# Reading a Helical Surface: What Does This Target Ask of a Binder?

How does a small protein hold on to a long, helical surface that is greasy in some places and charged in others? The target is an ESAT-6-like protein from Nocardiaceae. Its site offers a tryptophan, W58, among acidic and basic neighbors, a loop with exposed backbone at L39, H40 and I41, and a long stretch of small and oily residues flanked by K17 and R28. Oily patches want oily partners, while charges and bare backbone want polar ones.

Target sequence: MASYRVDTDQILALVAKARLIGQQIEQRIADVEHEVADLHIEWQGSAAEAHRAKHDTWQREMQDMKSALADLETAARAARARYLANVEHNKGMWP

The binder is a minibinder of 88 residues that lays two helices on this surface.

Starting design: MKALKLIKSMMPSLKELIDEFEKLQKEIKKKAKKLSKSSDDDDEEEFEEEKRDIKKIARIIKLLREILPDLQELYYALEKIYKILKNQ

The predicted pose of the binder on its target:
Amino acid sequence: MASYRVDTDQILALVAKARLIGQQIEQRIADVEHEVADLHIEWQGSAAEAHRAKHDTWQREMQDMKSALADLETAARAARARYLANVEHNKGMWP
Amino acid sequence: MKALKLIKSMMPSLKELIDEFEKLQKEIKKKAKKLSKSSDDDDEEEFEEEKRDIKKIARIIKLLREILPDLQELYYALEKIYKILKNQ
């Protein structure tokens, strides 16, 4: 009984951690974009082309990852709600 | 599992981009070294511009390298979530 609640709480904590890490990655990518734009024009073209090609792919992948995290959070919250409902029906002691 | 595949694909593309910026930095350093040997006023001005770009590229490389451990930590967090859900 208690192990299922710990597992669902653990999943939600991991999702929150993953969301924070994702925000940090997005900020670092934005900082890179800023620095590339500040390069002198002589080097900006080559650096911008290499970065832009990867940036568009990474932006799409980060959005897909955010969607996956949202789905995991929804599933974890549903599982916790189901667990708590079962504890209440099976003669639970209220905490 | 799509998120784990995405992270796996991001790691090598990030390392490739770091390599590209490291190569660019080497090229700029070579140019700056040649300019530093000249007493021409235009070359001195260009030398200072190249020095600023070398610093910006160093910061870009640092920022990109900091994403690598973040991606790895994200991968482990997701892997653990999927493992817990699979064992449910």

Each design below changes the parent, meaning the best design so far, and replaces it only if it is predicted to bind better. The structures are computed models, and whether a mutation helps or hurts is also a computed prediction, not a measured fact.

## 1. L to V at position 14

Binder residue L14 sits on helix 1 against the target's W58. What happens if this side chain is trimmed by one carbon, L to V at position 14?

The mutation is predicted to boost binding, and V14 joins the parent. V14 still packs on W58, so its own contact doesn't explain the gain. Nearby, E20 picks up a hydrogen bond to the target's S46, which may contribute.

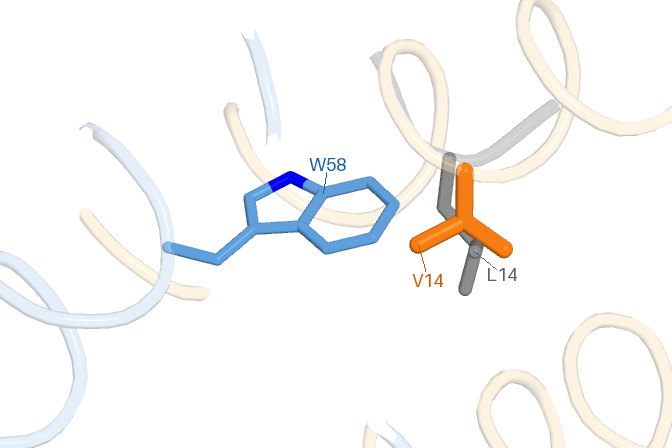
L to V at position 14, with the old side chain in gray, the new one in orange and the target's W58 in blue. Only one of the repeated predictions is pictured each time, with dashes for its possible hydrogen bonds; the discussion ignores those that don't recur across predictions.

## 2. D to F at 53, E to Y at 73, A to Q at 77

On helix 2, D53 lies over the target's L39, H40 and I41, and its side chain hydrogen-bonds to the backbone of H40 and I41. E73 and A77 make only faint contacts. Can larger side chains, D to F at position 53, E to Y at position 73 and A to Q at position 77, find more to hold?

This design is predicted to diminish binding greatly, and the parent stays. The model can't place the three new side chains reliably, so no new contacts can be read. One plausible cost is at position 53, where F has no side-chain polar group to replace D53's hydrogen bonds.

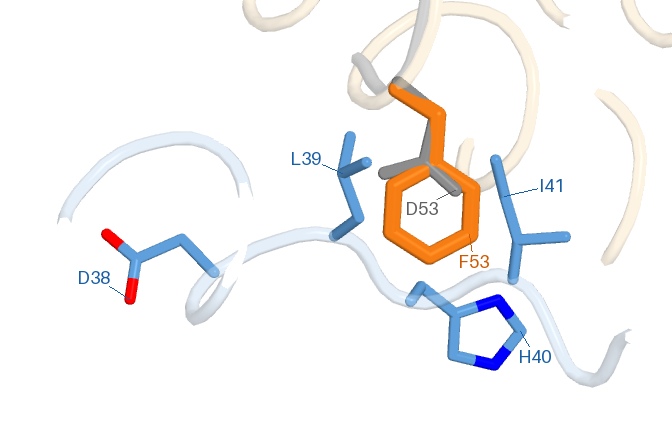
D to F at position 53, laid onto the earlier design's pose, with the target's D38, L39, H40 and I41.

## 3. V to I at position 14

Would V14 do better with one carbon restored in a different arrangement, V to I at position 14?

The mutation is predicted to be harmless, with no clear gain, so V14 stays. I14 packs on the target's W58 just as V14 does. V and I both branch right beside the backbone, whereas L branches one carbon later, so shape may matter more here than bulk.

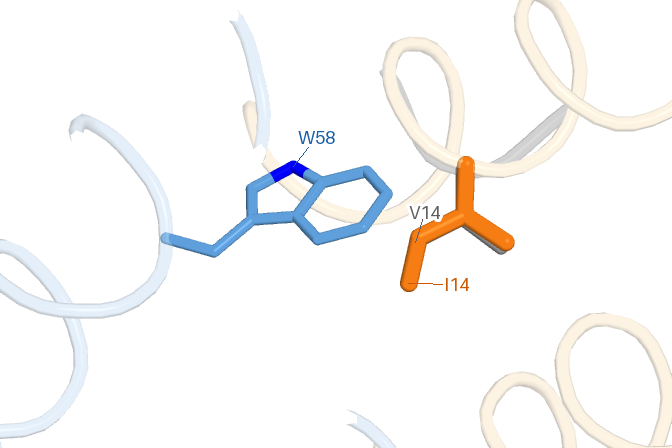
V to I at position 14, with the target's W58.

## 4. A to I at 3, D to F at 53, E to D at 66

What if F at position 53 comes with different companions: A to I at position 3, D to F at position 53 and E to D at position 66?

Binding is again predicted to fall greatly, and the parent is kept. D66 keeps the salt bridge to the target's R28, and I3 moves from M65 to A68. F53 now has a readable position, packing on L39, E42 and W43, but the hydrogen bonds to the loop backbone are gone. That loss is a likely contributor, though the mutations were not separated.

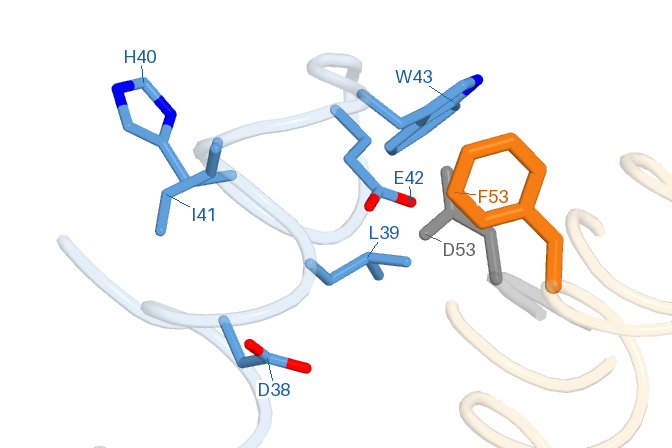
D to F at position 53, with the target's D38, L39, H40, I41, E42 and W43.

## 5. M to F at 10, D to N at 53, R to E at 59

M10 packs on the target's W58, E61 and M62, and R59 pairs with the target's E35. Does the parent tolerate M to F at position 10, D to N at position 53 and R to E at position 59?

Together they are predicted to be harmless, and the parent stands. F10 keeps all of M10's contacts, and N53 keeps a hydrogen bond to the backbone of H40. E59 faces E35 with a like charge, but K56 gains a salt bridge to E35, which may offset it.

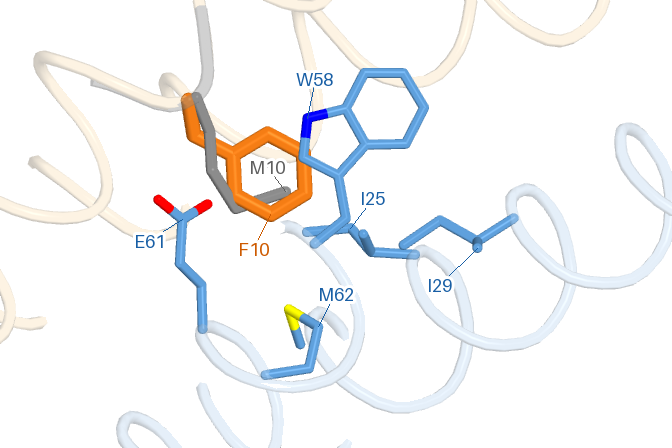
M to F at position 10, with the target's I25, I29, W58, E61 and M62.

## 6. L to Y at 63, L to V at 64, Q to R at 88

L63 packs on the target's D31 and V32, and its neighbor L64 on V32 and W58. Can this oily pair be reshaped by L to Y at position 63 and L to V at position 64, with Q to R at position 88 near the tail?

The design is predicted to be harmful, and the parent remains. Y63 holds the same neighbors, but V64 loses W58 and R88 loses Q88's contact with Y4. The shorter V64 may leave W58 less well covered, though the three mutations can't be told apart.

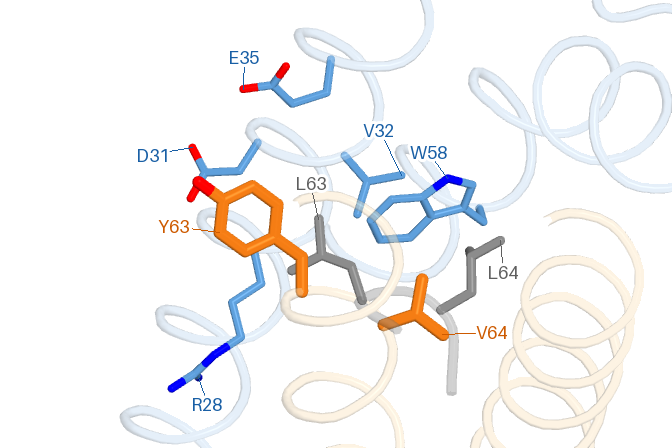
L to Y at position 63 and L to V at position 64, with the target's R28, D31, V32, E35 and W58.

## 7. E to A at 16, L to M at 17, I to H at 67

E16 forms a salt bridge with the target's K54. How much is it worth if E to A at position 16 arrives with L to M at position 17 and I to H at position 67?

No clear change in binding is predicted, so the parent is unchanged. A16 touches nothing steadily, while M17 keeps L17's contacts with A50, H51, K54 and W58. H67 adds a hydrogen bond to the target's R28, which might repay the lost salt bridge.

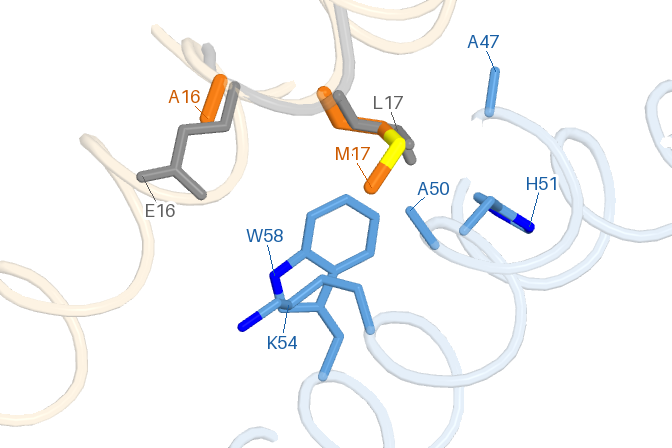
E to A at position 16 and L to M at position 17, with the target's A47, A50, H51, K54 and W58.

## 8. L to A at 6, I to L at 60, L to I at 78

Three oily positions change at once: L to A at position 6, I to L at position 60 and L to I at position 78. Does the interface notice?

The set is predicted to be harmless, and the parent holds its place. A6 keeps only E61 of L6's three neighbors, losing D64 and M65. L60 adds V32 to E35 and V36, and I78 trades M65 for L69. Contact lost at one end may be balanced by contact gained elsewhere.

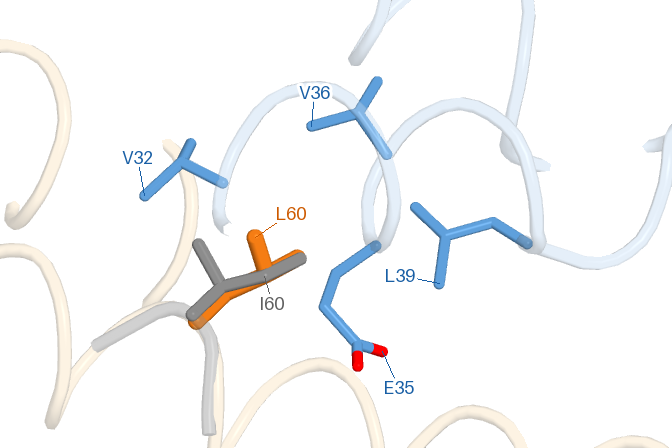
I to L at position 60, with the target's V32, E35, V36 and L39.

## 9. K to T at position 80

The binder's K80 rests on the target's L14. Is its charge needed there, or will K to T at position 80 serve?

It serves: the mutation is predicted to be harmless, and K80 stays in the parent. T80 still packs on the target's L14. K80 has no charged partner on the target, so little seems to be lost with its charge.

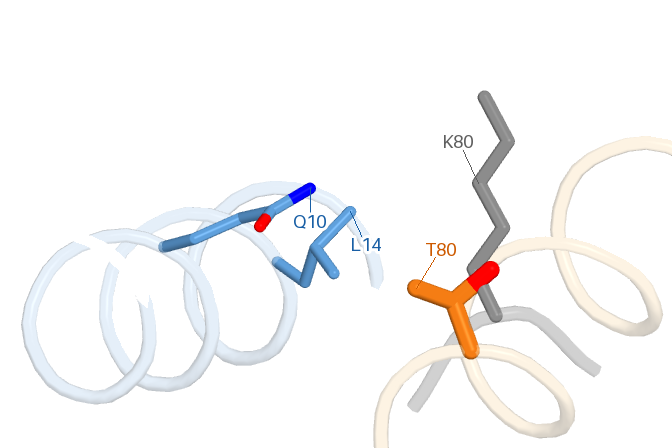
K to T at position 80, with the target's Q10 and L14.

## 10. M to F at 10, L to S at 17, P to A at 69

M to F at position 10 returns, now with L to S at position 17 and P to A at position 69, a residue without steady target contact. What does this combination do?

It is predicted to boost binding, and all three mutations enter the parent. F10 reaches the target's I29 as well as W58, E61 and M62. S17 gives up A50 and H51 but keeps K54 and W58. The broader oily contact of F10 may help, but nothing here shows which mutation deserves the credit.

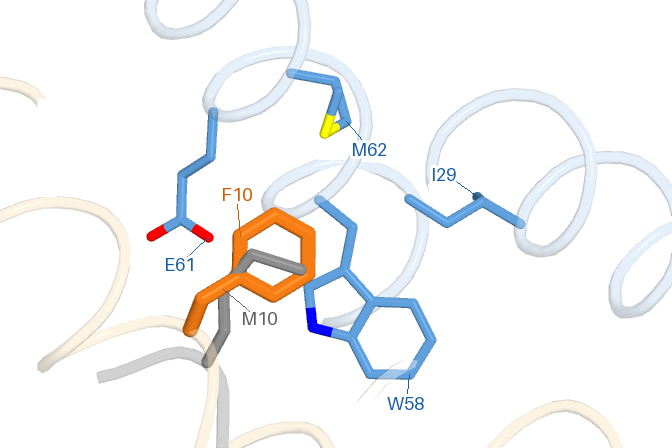
M to F at position 10, with the target's I29, W58, E61 and M62.

## 11. F to M at 10, E to N at 49, I to Y at 57

Is F10 essential? Here it reverts, F to M at position 10, alongside E to N at position 49 and I to Y at position 57.

The design is predicted to bind about as well, so the parent keeps F10. M10 loses I29, and N49 loses the hydrogen bond to the target's H40 while still packing on it. Y57 adds I41 to L39, and this extra contact may compensate.

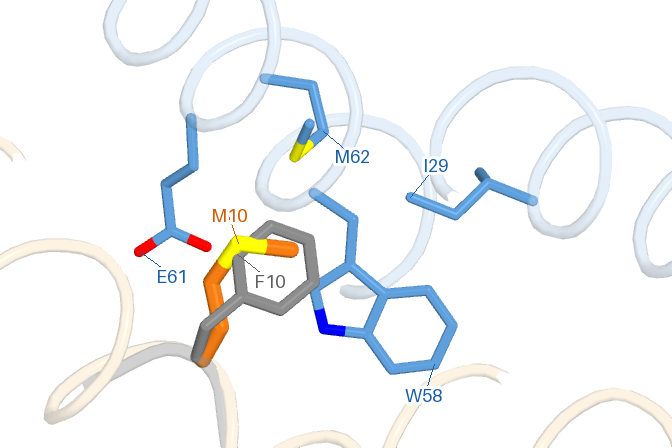
F to M at position 10, with the target's I29, W58, E61 and M62.

## 12. I to E at 7, F to K at 10, I to K at 84

What if charge enters the oily contacts, through I to E at position 7, F to K at position 10 and I to K at position 84?

The design is predicted to diminish binding, and the parent is retained. K10 loses I29 and W58, E7 sets a charge against the target's M65, and K84 gains a hydrogen bond to Q10 but loses D7. Burying charge beside oily residues is usually costly, which fits the group result without singling out one mutation.

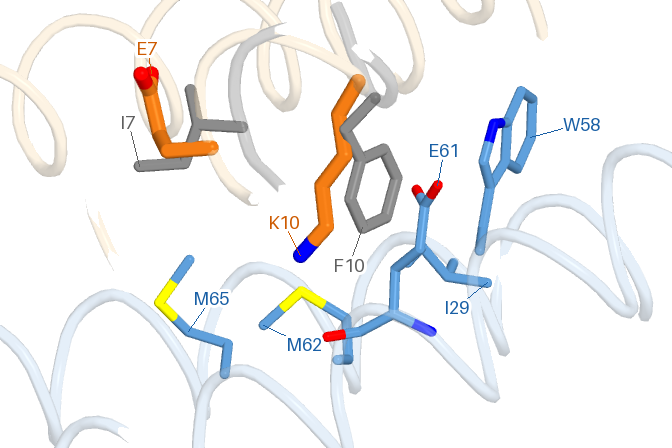
I to E at position 7 and F to K at position 10, with the target's I29, W58, E61, M62 and M65.

## 13. K to M at position 80

If T is tolerated at position 80, would an oily side chain, K to M at position 80, grip the target's L14 better?

The mutation is predicted to be harmless but no better, so K80 remains. M80 packs on the same L14 and finds no new partner, which may be why the extra oiliness earns nothing.

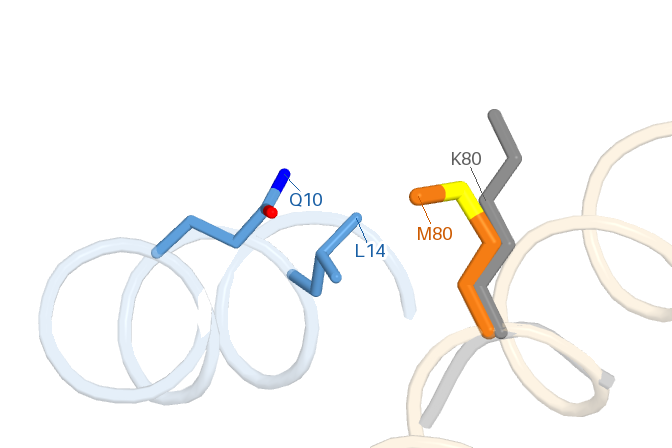
K to M at position 80, with the target's Q10 and L14.

## 14. R to P at position 59

R59 now packs on the target's E35 without a steady salt bridge. Can it be removed altogether, R to P at position 59?

Even this is predicted to be harmless, and the parent keeps R59. P59 has no steady target contact, so the touch on E35 seems to contribute little. P is often awkward within a helix, so the tolerance is worth treating with caution.

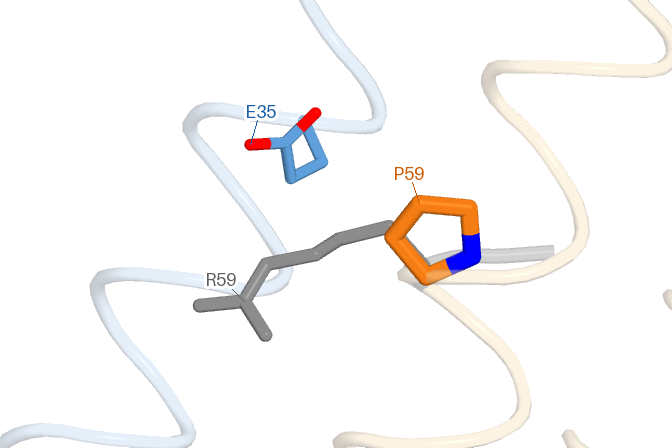
R to P at position 59, with the target's E35.

## 15. D to Q at position 53

Does position 53 need a negative charge, or only a polar group? D to Q at position 53 asks this on its own.

The mutation is predicted to be harmless, and D53 stays. Q53 keeps a side-chain hydrogen bond to the backbone of H40 and packs on H40 and I41. A neutral polar side chain can apparently do the job.

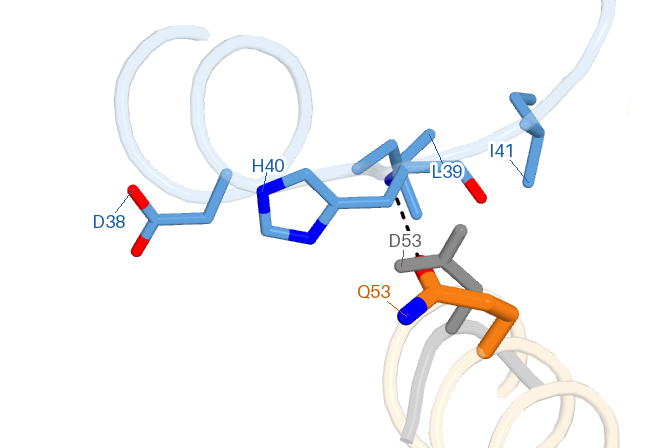
D to Q at position 53, with the target's D38, L39, H40 and I41.

## 16. E to Q at 16, R to Y at 59, E to V at 73

In the parent, E16 pairs with the target's K54 and E73 with its K17. What if both charges go, through E to Q at position 16 and E to V at position 73, along with R to Y at position 59?

No clear change is predicted, and the parent stands. Q16 still packs on K54, Y59 on E35 and V73 on I21. Both salt bridges vanish, yet the remaining packing may be enough.

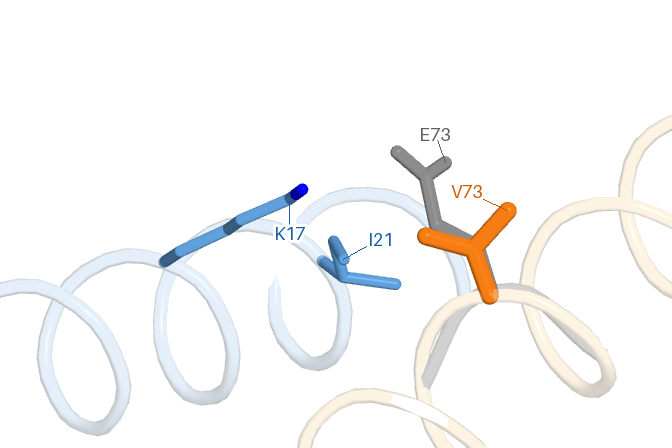
E to V at position 73, with the target's K17 and I21.

## 17. F to V at 21, D to H at 70, E to D at 73

F21 packs on the target's V36, W43 and H51, while D70 pairs with R28. Can the parent absorb F to V at position 21, D to H at position 70 and E to D at position 73?

The trio is predicted to be harmless, and the parent is unchanged. V21 keeps only W43, and D73 loses its salt bridge to K17. H70 gives up the salt bridge to R28 but still packs on it and adds Q24, which may soften the losses.

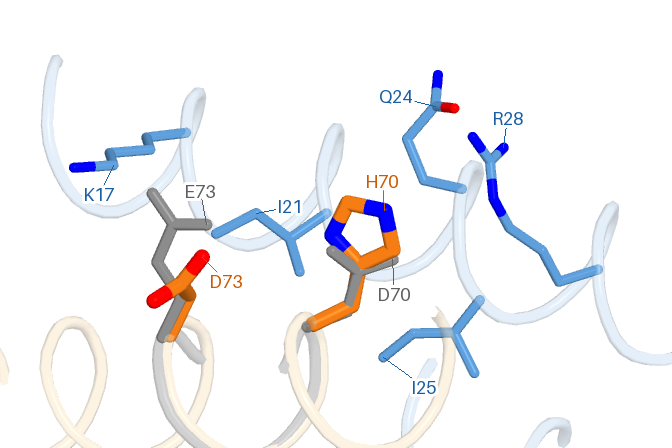
D to H at position 70 and E to D at position 73, with the target's K17, I21, Q24, I25 and R28.

## What does this target want?

The best design is the parent carrying L to V at position 14, M to F at position 10, L to S at position 17 and P to A at position 69. It is predicted to bind far better than the starting design.

Final design: MKALKLIKSFMPSVKESIDEFEKLQKEIKKKAKKLSKSSDDDDEEEFEEEKRDIKKIARIIKLLREILADLQELYYALEKIYKILKNQ

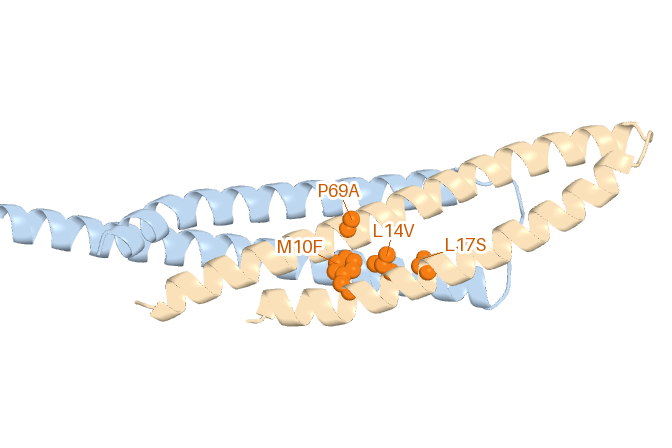
The whole final complex, with the target in pale blue, the binder in pale orange and the side chains that differ from the start as orange spheres.

Around the target's W58, the predictions favor oily side chains on helix 1. V or I suits position 14, while F and M both serve at position 10; K appears there only in a harmful group. S at position 17 belongs to a helpful group, but its own effect is unknown.

Over the loop at L39 to I41, position 53 wants a polar side chain that can hydrogen-bond to backbone. D and Q are each supported directly, N within a harmless group. F is best avoided, since both designs carrying it are predicted to be much worse.

Along helix 2, the predictions favor keeping L63, L64 and I84 oily, although the evidence against their replacements comes from mixed groups. Acidic residues at 66, 70 and 73 suit R28 and K17, yet the salt bridges at 16, 70 and 73 look replaceable in combination. Positions 59 and 80 tolerate varied side chains, leaving them free for other design needs.